The site on this winged helix-turn-helix transcriptional regulator from Pseudomonadota poses a mixed chemical problem. Its helices and loops set acidic and basic side chains beside valines, prolines and cysteines, so a binder has to cover greasy surface without stranding charged groups away from water.

Target sequence: MKAIAHPLRLKILCVLGEDQVSVQEIVEAVGTSQSNISQHLAILRDKGILSARKDANRVFYRVSDRRTLRLILLMREVFCGIPAPT

The starting binder was a 122-residue nanobody: QVQLVESGGGSVQPGESLRLSCQASGRLRAYLVLAWYRQAPGKQRELVARIGIGRSTTYGDSAWGRFTISRDNTRNTVYLQMTSLNVEDTAVYYCNGYKFDSDGDTSLVEYWGRGTQVTVSS

Backbone model:
Amino acid sequence: MKAIAHPLRLKILCVLGEDQVSVQEIVEAVGTSQSNISQHLAILRDKGILSARKDANRVFYRVSDRRTLRLILLMREVFCGIPAPT
Amino acid sequence: QVQLVESGGGSVQPGESLRLSCQASGRLRAYLVLAWYRQAPGKQRELVARIGIGRSTTYGDSAWGRFTISRDNTRNTVYLQMTSLNVEDTAVYYCNGYKFDSDGDTSLVEYWGRGTQVTVSS
Repeated sequence: MKAIAHPLRLKILCVLGEDQVSVQEIVEAVGTSQSNISQHLAILRDKGILSARKDANRVFYRVSDRRTLRLILLMREVFCGIPAPT
Repeated sequence: QVQLVESGGGSVQPGESLRLSCQASGRLRAYLVLAWYRQAPGKQRELVARIGIGRSTTYGDSAWGRFTISRDNTRNTVYLQMTSLNVEDTAVYYCNGYKFDSDGDTSLVEYWGRGTQVTVSS
């Protein structure tokens, strides 16, 4: 719970939803520095909330498991305003 | 200011295909979620298709198997490819999207286009 209480980490989770997203795409969507985003992504990965995959010269992040994803999608609807999938 | 503009609507016969386009005035890559909704006269607006920033998709029941959503971030355009159209598909189709405000707020801003009419008549 503490890992998602930070405003920037909440934004990152809203960006990700059920997608696999590159660090550059997250930076473009959130609008802060890449170093700041990478720092928070590392925290979320170390807590087991996100997993990372390298593809060529890019790193992609996703929510690590289905149970966590269900929680994140509900949070996304409540705090970010994006309706959950039916 | 208008952020999303739909085009490609028109009149077609049952069984025909049509592709709708939605052009974003800013960067399409900034949208976390983009969607097509439709509203027939006297009915509630319903989800047709939705696509995330990483291109995961969700389809409404009425669109399953017949419609395909895609996004082209280079052209700043999201598409809805519609096939096997029938009379029940007659509606105004709306482009919808969510992106963060530039002020760093955790709340997303929802944008809607003005809609494009699709008419399927025998």

All the structures and outcomes here were computed, and none was measured in an experiment. Residues are numbered sequentially along each chain, with no antibody numbering scheme. Every mutation was in the binder, and each trial was compared with the parent, meaning the best design up to that point.

## Trial 1: R50K/T58S

R50K/T58S, in CDR2, made for a worse predicted binder. The binder's R50 had hydrogen-bonded to the backbone of target P83, whereas lysine only grazed target P85. Serine at 58 gave up threonine's light contact with target E18 and P85. The lost hydrogen bond is a plausible cause, though the mutations were not tested separately.

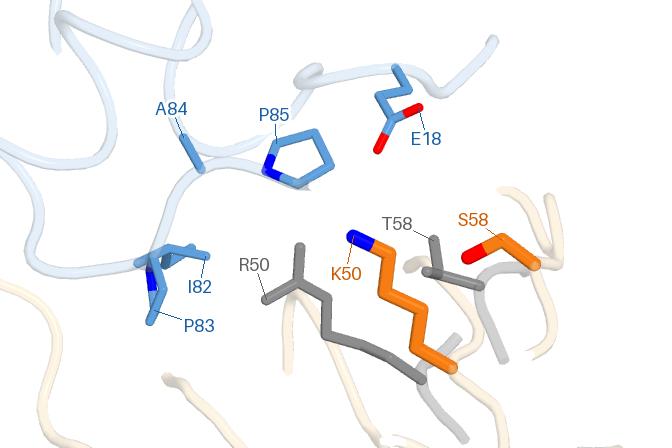
R50K/T58S beside target E18 and I82 through P85, with old side chains in gray, new ones in orange and target residues in blue. Here and below, any dashes link polar atoms that lie close in one sampled model; only those that persist from model to model count as bonds in the text.

## Trial 2: G52L/I53Y

Judged against the parent, the G52L/I53Y variant's modelled hold was far looser. In CDR2, G52 had lain next to target D19, while I53 rested on target V15 and V21 and hydrogen-bonded to D19 through its backbone. The variant could not be placed reliably on the target, perhaps because two larger side chains overfilled a snug spot.

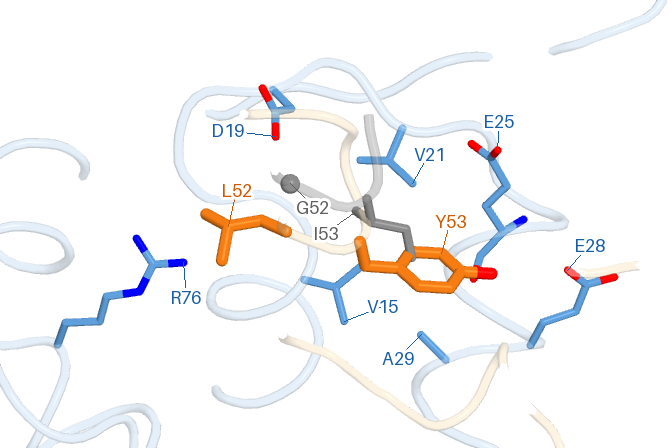
G52L/I53Y with nearby target residues, including V15, D19 and V21.

## Trial 3: R29K/Y98M

Predicted binding after R29K/Y98M was about the same, so the parent stayed. In CDR1, lysine preserved arginine's salt bridge to target E28. In CDR3, methionine lay against target G81 and I82, where tyrosine had covered I82 and P83. The binder's R50 lost its hydrogen bond to P83, suggesting that this bond was not indispensable.

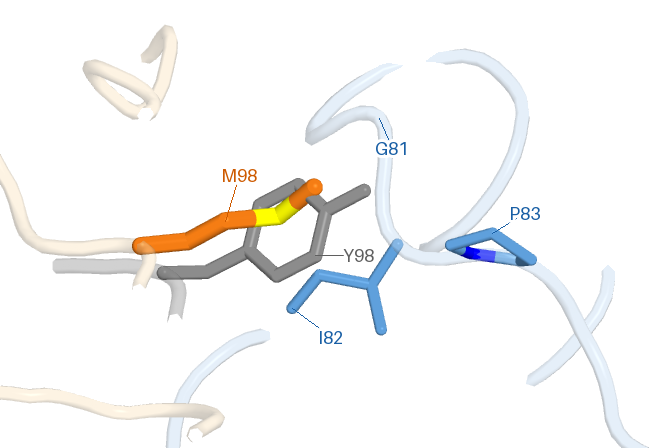
Y98M beside target G81, I82 and P83.

## Trial 4: R27S

R27S made for an essentially unchanged binder in the predictions and was not kept. The CDR1 arginine had formed a salt bridge with target E28, and serine found no lasting contact. Salt bridges near water often earn little, because both partners are well solvated when apart, which may explain the indifference.

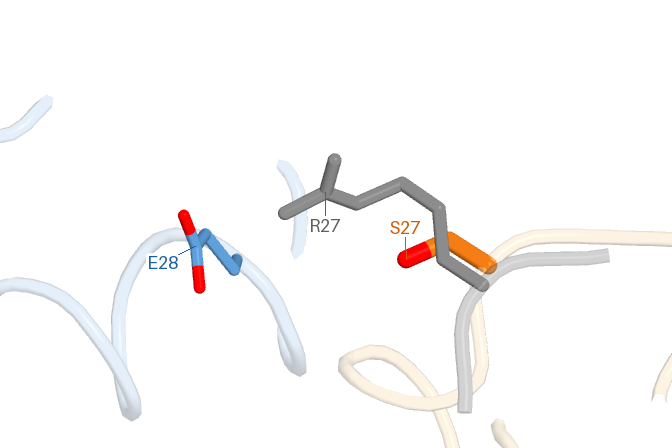
R27S beside target E28.

## Trial 5: L32I

The L32I variant's computed hold was firmer, and it became the parent. Both side chains at this CDR1 position nestled against target C14, V15 and I82, so the contacts alone do not explain the gain. Isoleucine branches closer to the backbone and may have fitted this nonpolar patch better or steadied the loop.

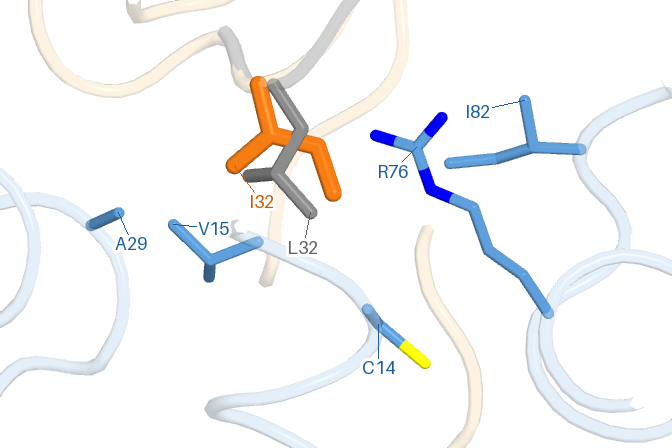
L32I among target C14, V15, A29, R76 and I82.

## Trial 6: R29A

Binding after R29A was predicted to be about the same, and the parent was retained. Alanine traded the salt bridge with target E28 for a faint touch. As with the binder's R27, pairing with this glutamate appeared to be worth little.

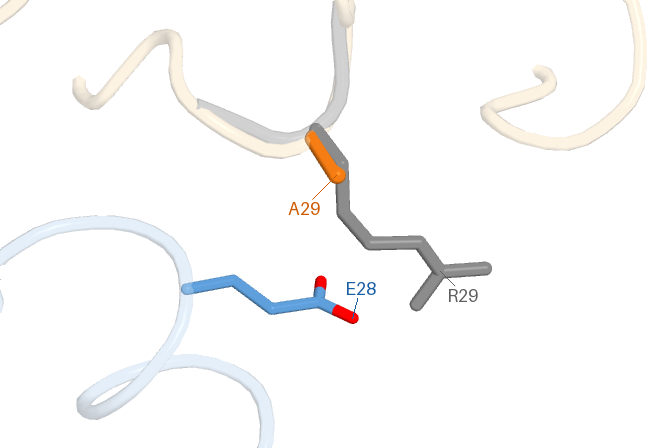
R29A beside target E28.

## Trial 7: R29S

R29S likewise made for a binder of roughly unchanged predicted strength and was set aside. Serine lost the salt bridge and merely brushed target E28. A small polar side chain apparently served as well here as a small nonpolar one or a long charged one.

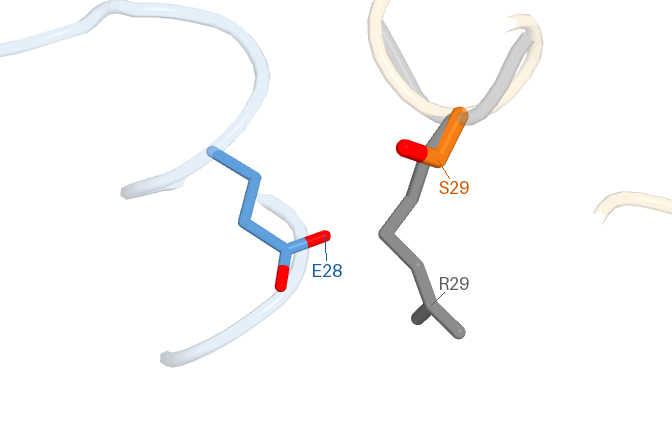
R29S beside target E28.

## Trial 8: G52A

Compared with the parent, G52A had a looser modelled hold. Alanine, like glycine, made only slight contact with target D19, but the neighboring binder residue I53 lost its backbone hydrogen bond to that aspartate. Glycine permits close approaches and unusual backbone angles, so even one methyl group may have distorted CDR2.

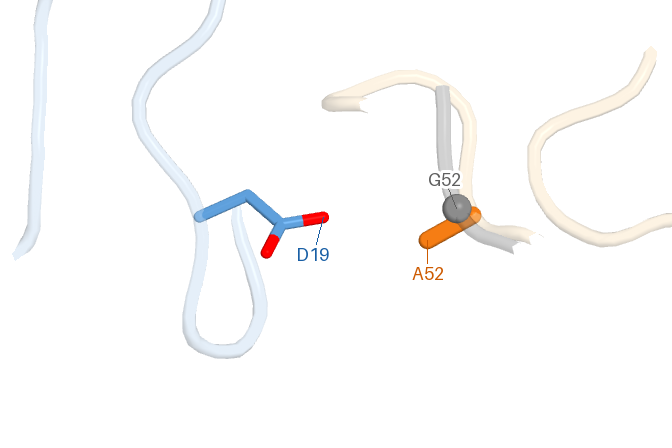
G52A beside target D19.

## Trial 9: D105P/L108V

Predicted binding after D105P/L108V was stronger, and both CDR3 mutations joined L32I in the parent. D105 had hardly met target K11, whereas P105 hydrogen-bonded to it through the backbone. V108 kept leucine's contacts with target C80 and I82, added G81, and formed a backbone-to-backbone hydrogen bond with C80. Elsewhere, the binder's R50 and T58 settled onto target P85, and its F100 onto target V15.

Proline and valine both restrict backbone motion, so they may have held the loop in a shape suited to these bonds. Neither can be credited alone.

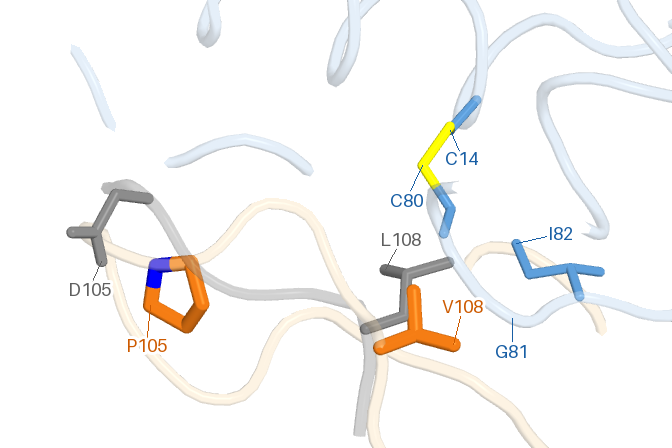
D105P/L108V with target C14, C80, G81 and I82.

## Trial 10: G52M

G52M made for a worse binder in the model. Methionine reached target R76, but the binder's I53 lost both its backbone bond to target D19 and its contact with V21, and binder I32 came off target V15. The new contact seems to have come at the cost of displacing neighbors.

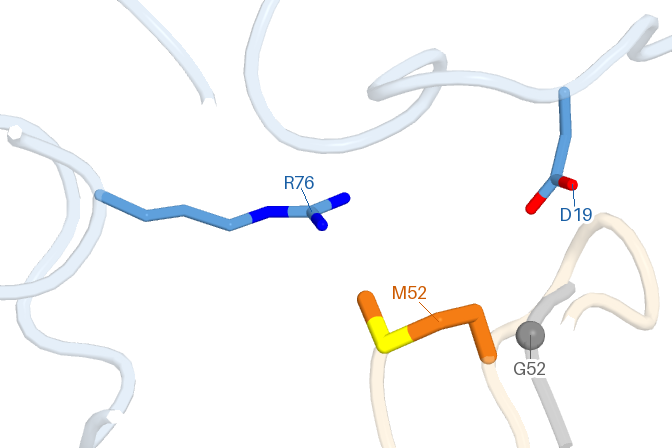
G52M with target D19 and R76.

## Trial 11: F100P

The F100P variant's expected hold was looser than the parent's. The CDR3 phenylalanine had spread across target K11, V15 and V30, while proline only skimmed target K11 and A29. The loop found other contacts, including a backbone bond from binder D101 to target K11, but the backbone bonds of P105 and V108 disappeared. Proline probably both removed useful nonpolar surface and reshaped the loop.

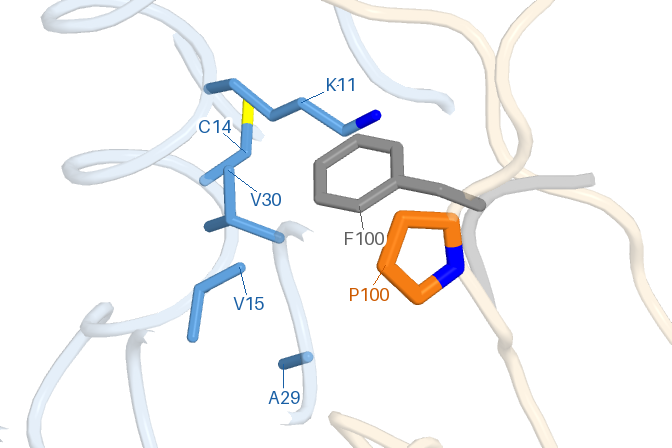
F100P among target K11, C14, V15, A29 and V30.

## Trial 12: Y98W/D103N

Computed binding after Y98W/D103N was weaker. Tryptophan retained tyrosine's contacts with target I82 and P83 and added G81, while position 103 had no stable contact in either form. However, binder V33 slipped off target I82, T106 left target P7, and V108 lost its backbone bond to target C80. The larger ring may have crowded its neighbors, although D103N could also have contributed.

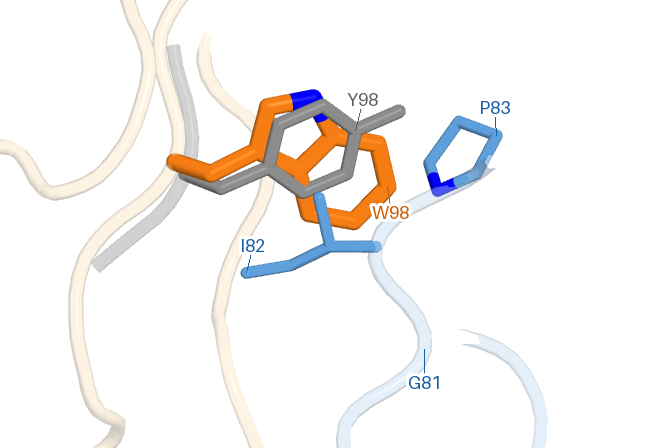
Y98W beside target G81, I82 and P83.

## Trial 13: S56D/Y98R

S56D/Y98R made for a far worse predicted binder. The CDR2 serine had hydrogen-bonded to target D19 through both side chain and backbone. Aspartate kept the backbone bond but put a negative charge beside target E18 and D19. Arginine at 98 exchanged packing against target I82 and P83 for a hydrogen bond to the G81 backbone, and binder I32 also lost I82. Charge repulsion and lost nonpolar contact probably both mattered.

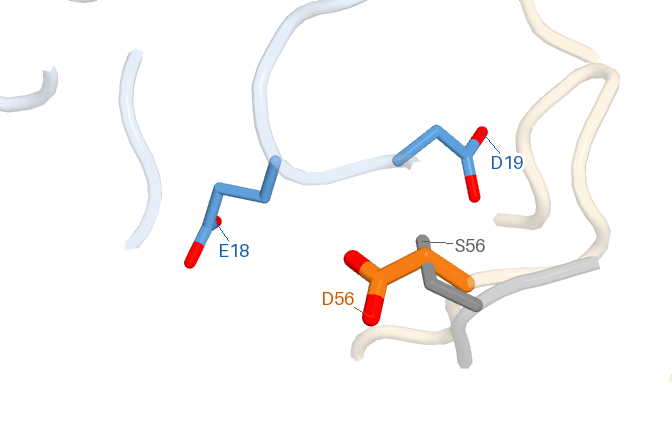
S56D beside target E18 and D19.

## Trial 14: R29A/S107T

Judged against the parent, R29A/S107T had a firmer modelled hold, and both mutations were carried forward. The binder's A29 still lay against target E28, without the salt bridge. In CDR3, threonine touched target F79 and C80 as lightly as serine had, and binder V108 stopped packing against C80. These contacts do not account for the gain. R29A alone had been neutral, which hints at S107T, but that test used an earlier parent.

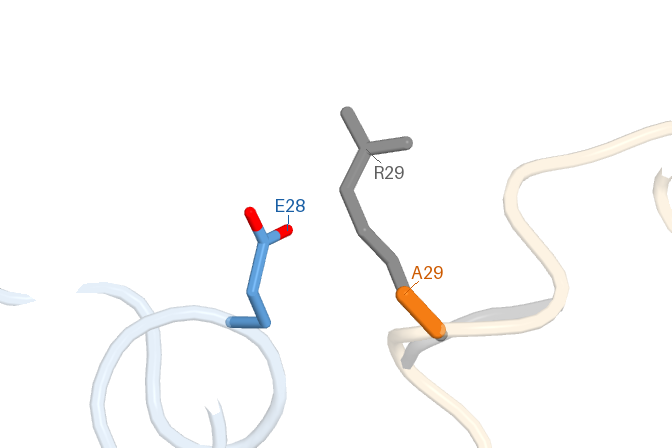
R29A with target E28.

## Trial 15: A29G/R55N

Binding after A29G/R55N was predicted to be weaker. Glycine reduced the contact with target E28 to a graze. In CDR2, asparagine preserved the backbone bond to target D19 but lost arginine's salt bridge with target E25. The binder's V108 also lost its backbone bond to target C80. The missing charge pair, a floppier CDR1 or both could be responsible.

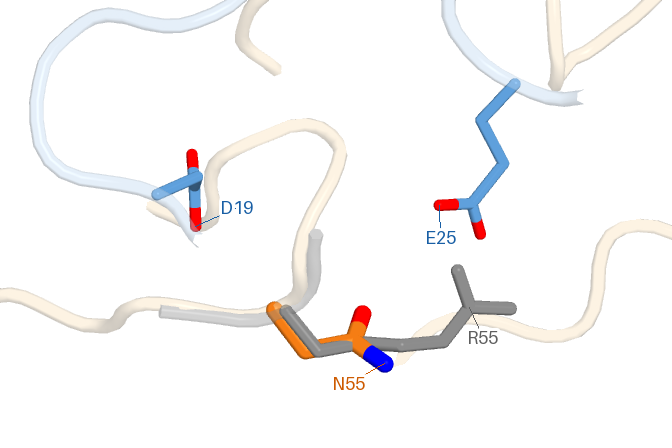
R55N beside target D19 and E25.

## Trial 16: Y98K

Y98K made for a worse binder by prediction. Tyrosine had rested on target P83, whereas lysine hydrogen-bonded to the backbone of target G81, as arginine had. The binder's R50 also came away from target P85. This single mutation suggests that a charged side chain was a poor substitute for nonpolar packing here.

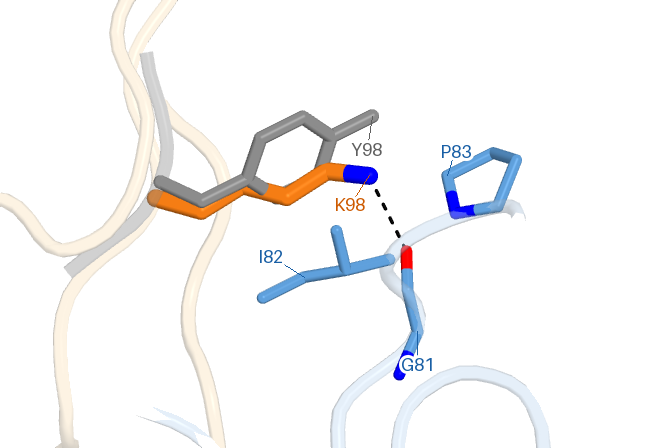
Y98K beside target G81, I82 and P83.

## Trial 17: A30I/G52M

The A30I/G52M variant's computed hold was looser than the parent's. Isoleucine in CDR1 made fuller contact with target E28 than alanine had, and methionine lightly touched target D19 and R76. The binder's I53 and G54 both lost their backbone bonds to D19, and I53 left target V21. This resembled G52M alone, making methionine the likelier cause.

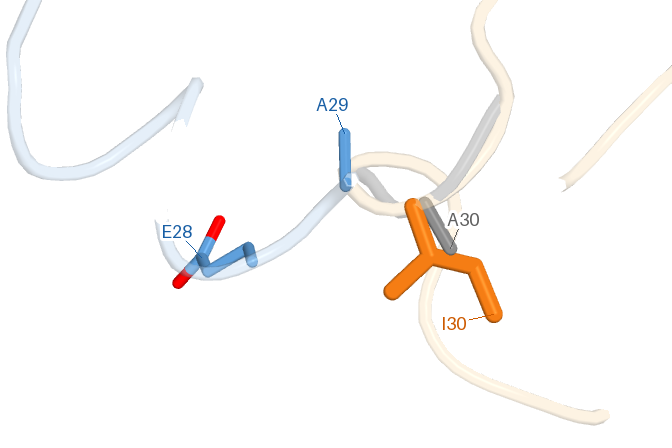
A30I beside target E28 and A29.

## The final design

The best design came from trial 14 and carried R29A/L32I/D105P/S107T/L108V. It was predicted to bind far better than the starting nanobody, and its interface was modelled with confidence.

Final sequence: QVQLVESGGGSVQPGESLRLSCQASGRLAAYIVLAWYRQAPGKQRELVARIGIGRSTTYGDSAWGRFTISRDNTRNTVYLQMTSLNVEDTAVYYCNGYKFDSDGPTTVVEYWGRGTQVTVSS

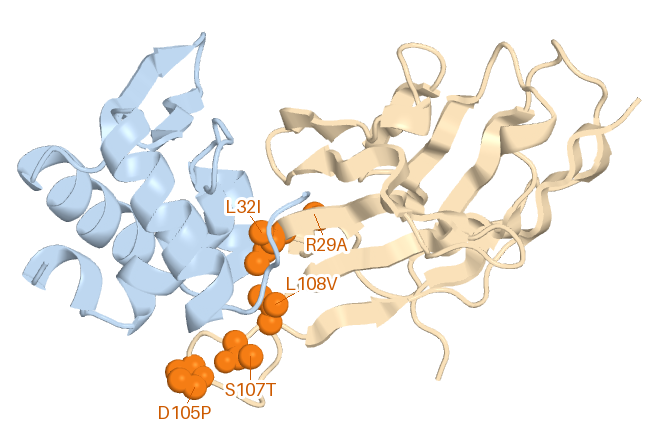
The final complex, with the target in pale blue, the binder in pale orange and side chains that differ from the start as orange spheres.

## What this target wants

The predictions favor a CDR2 whose backbone, from I53 through S56, hydrogen-bonds to target D19. That arrangement appears to need glycine at binder position 52, since every variant with something larger fared worse. The favored loop also has a nonpolar I53 against target V15 and V21, a positive R55 near target E25 and a small, neutral hydrogen-bonding residue at 56, though these were changed only in pairs.

For the target's nonpolar surface, the predictions favor isoleucine over leucine at binder position 32, phenylalanine over proline at 100, and an uncharged side chain such as tyrosine, or perhaps methionine, at 98. In CDR3 they prefer P105 together with V108, whose backbones bond to target K11 and C80. T107 was favored in combination with binder A29, while the salt bridges from binder positions 27 and 29 to target E28 each appeared dispensable.

The changes to avoid are any side chain at 52, a positive charge at 98 and proline at 100. On the less certain evidence of paired mutations, the predictions also disfavor tryptophan at 98 and an acid at 56, where it would face the target's own E18 and D19.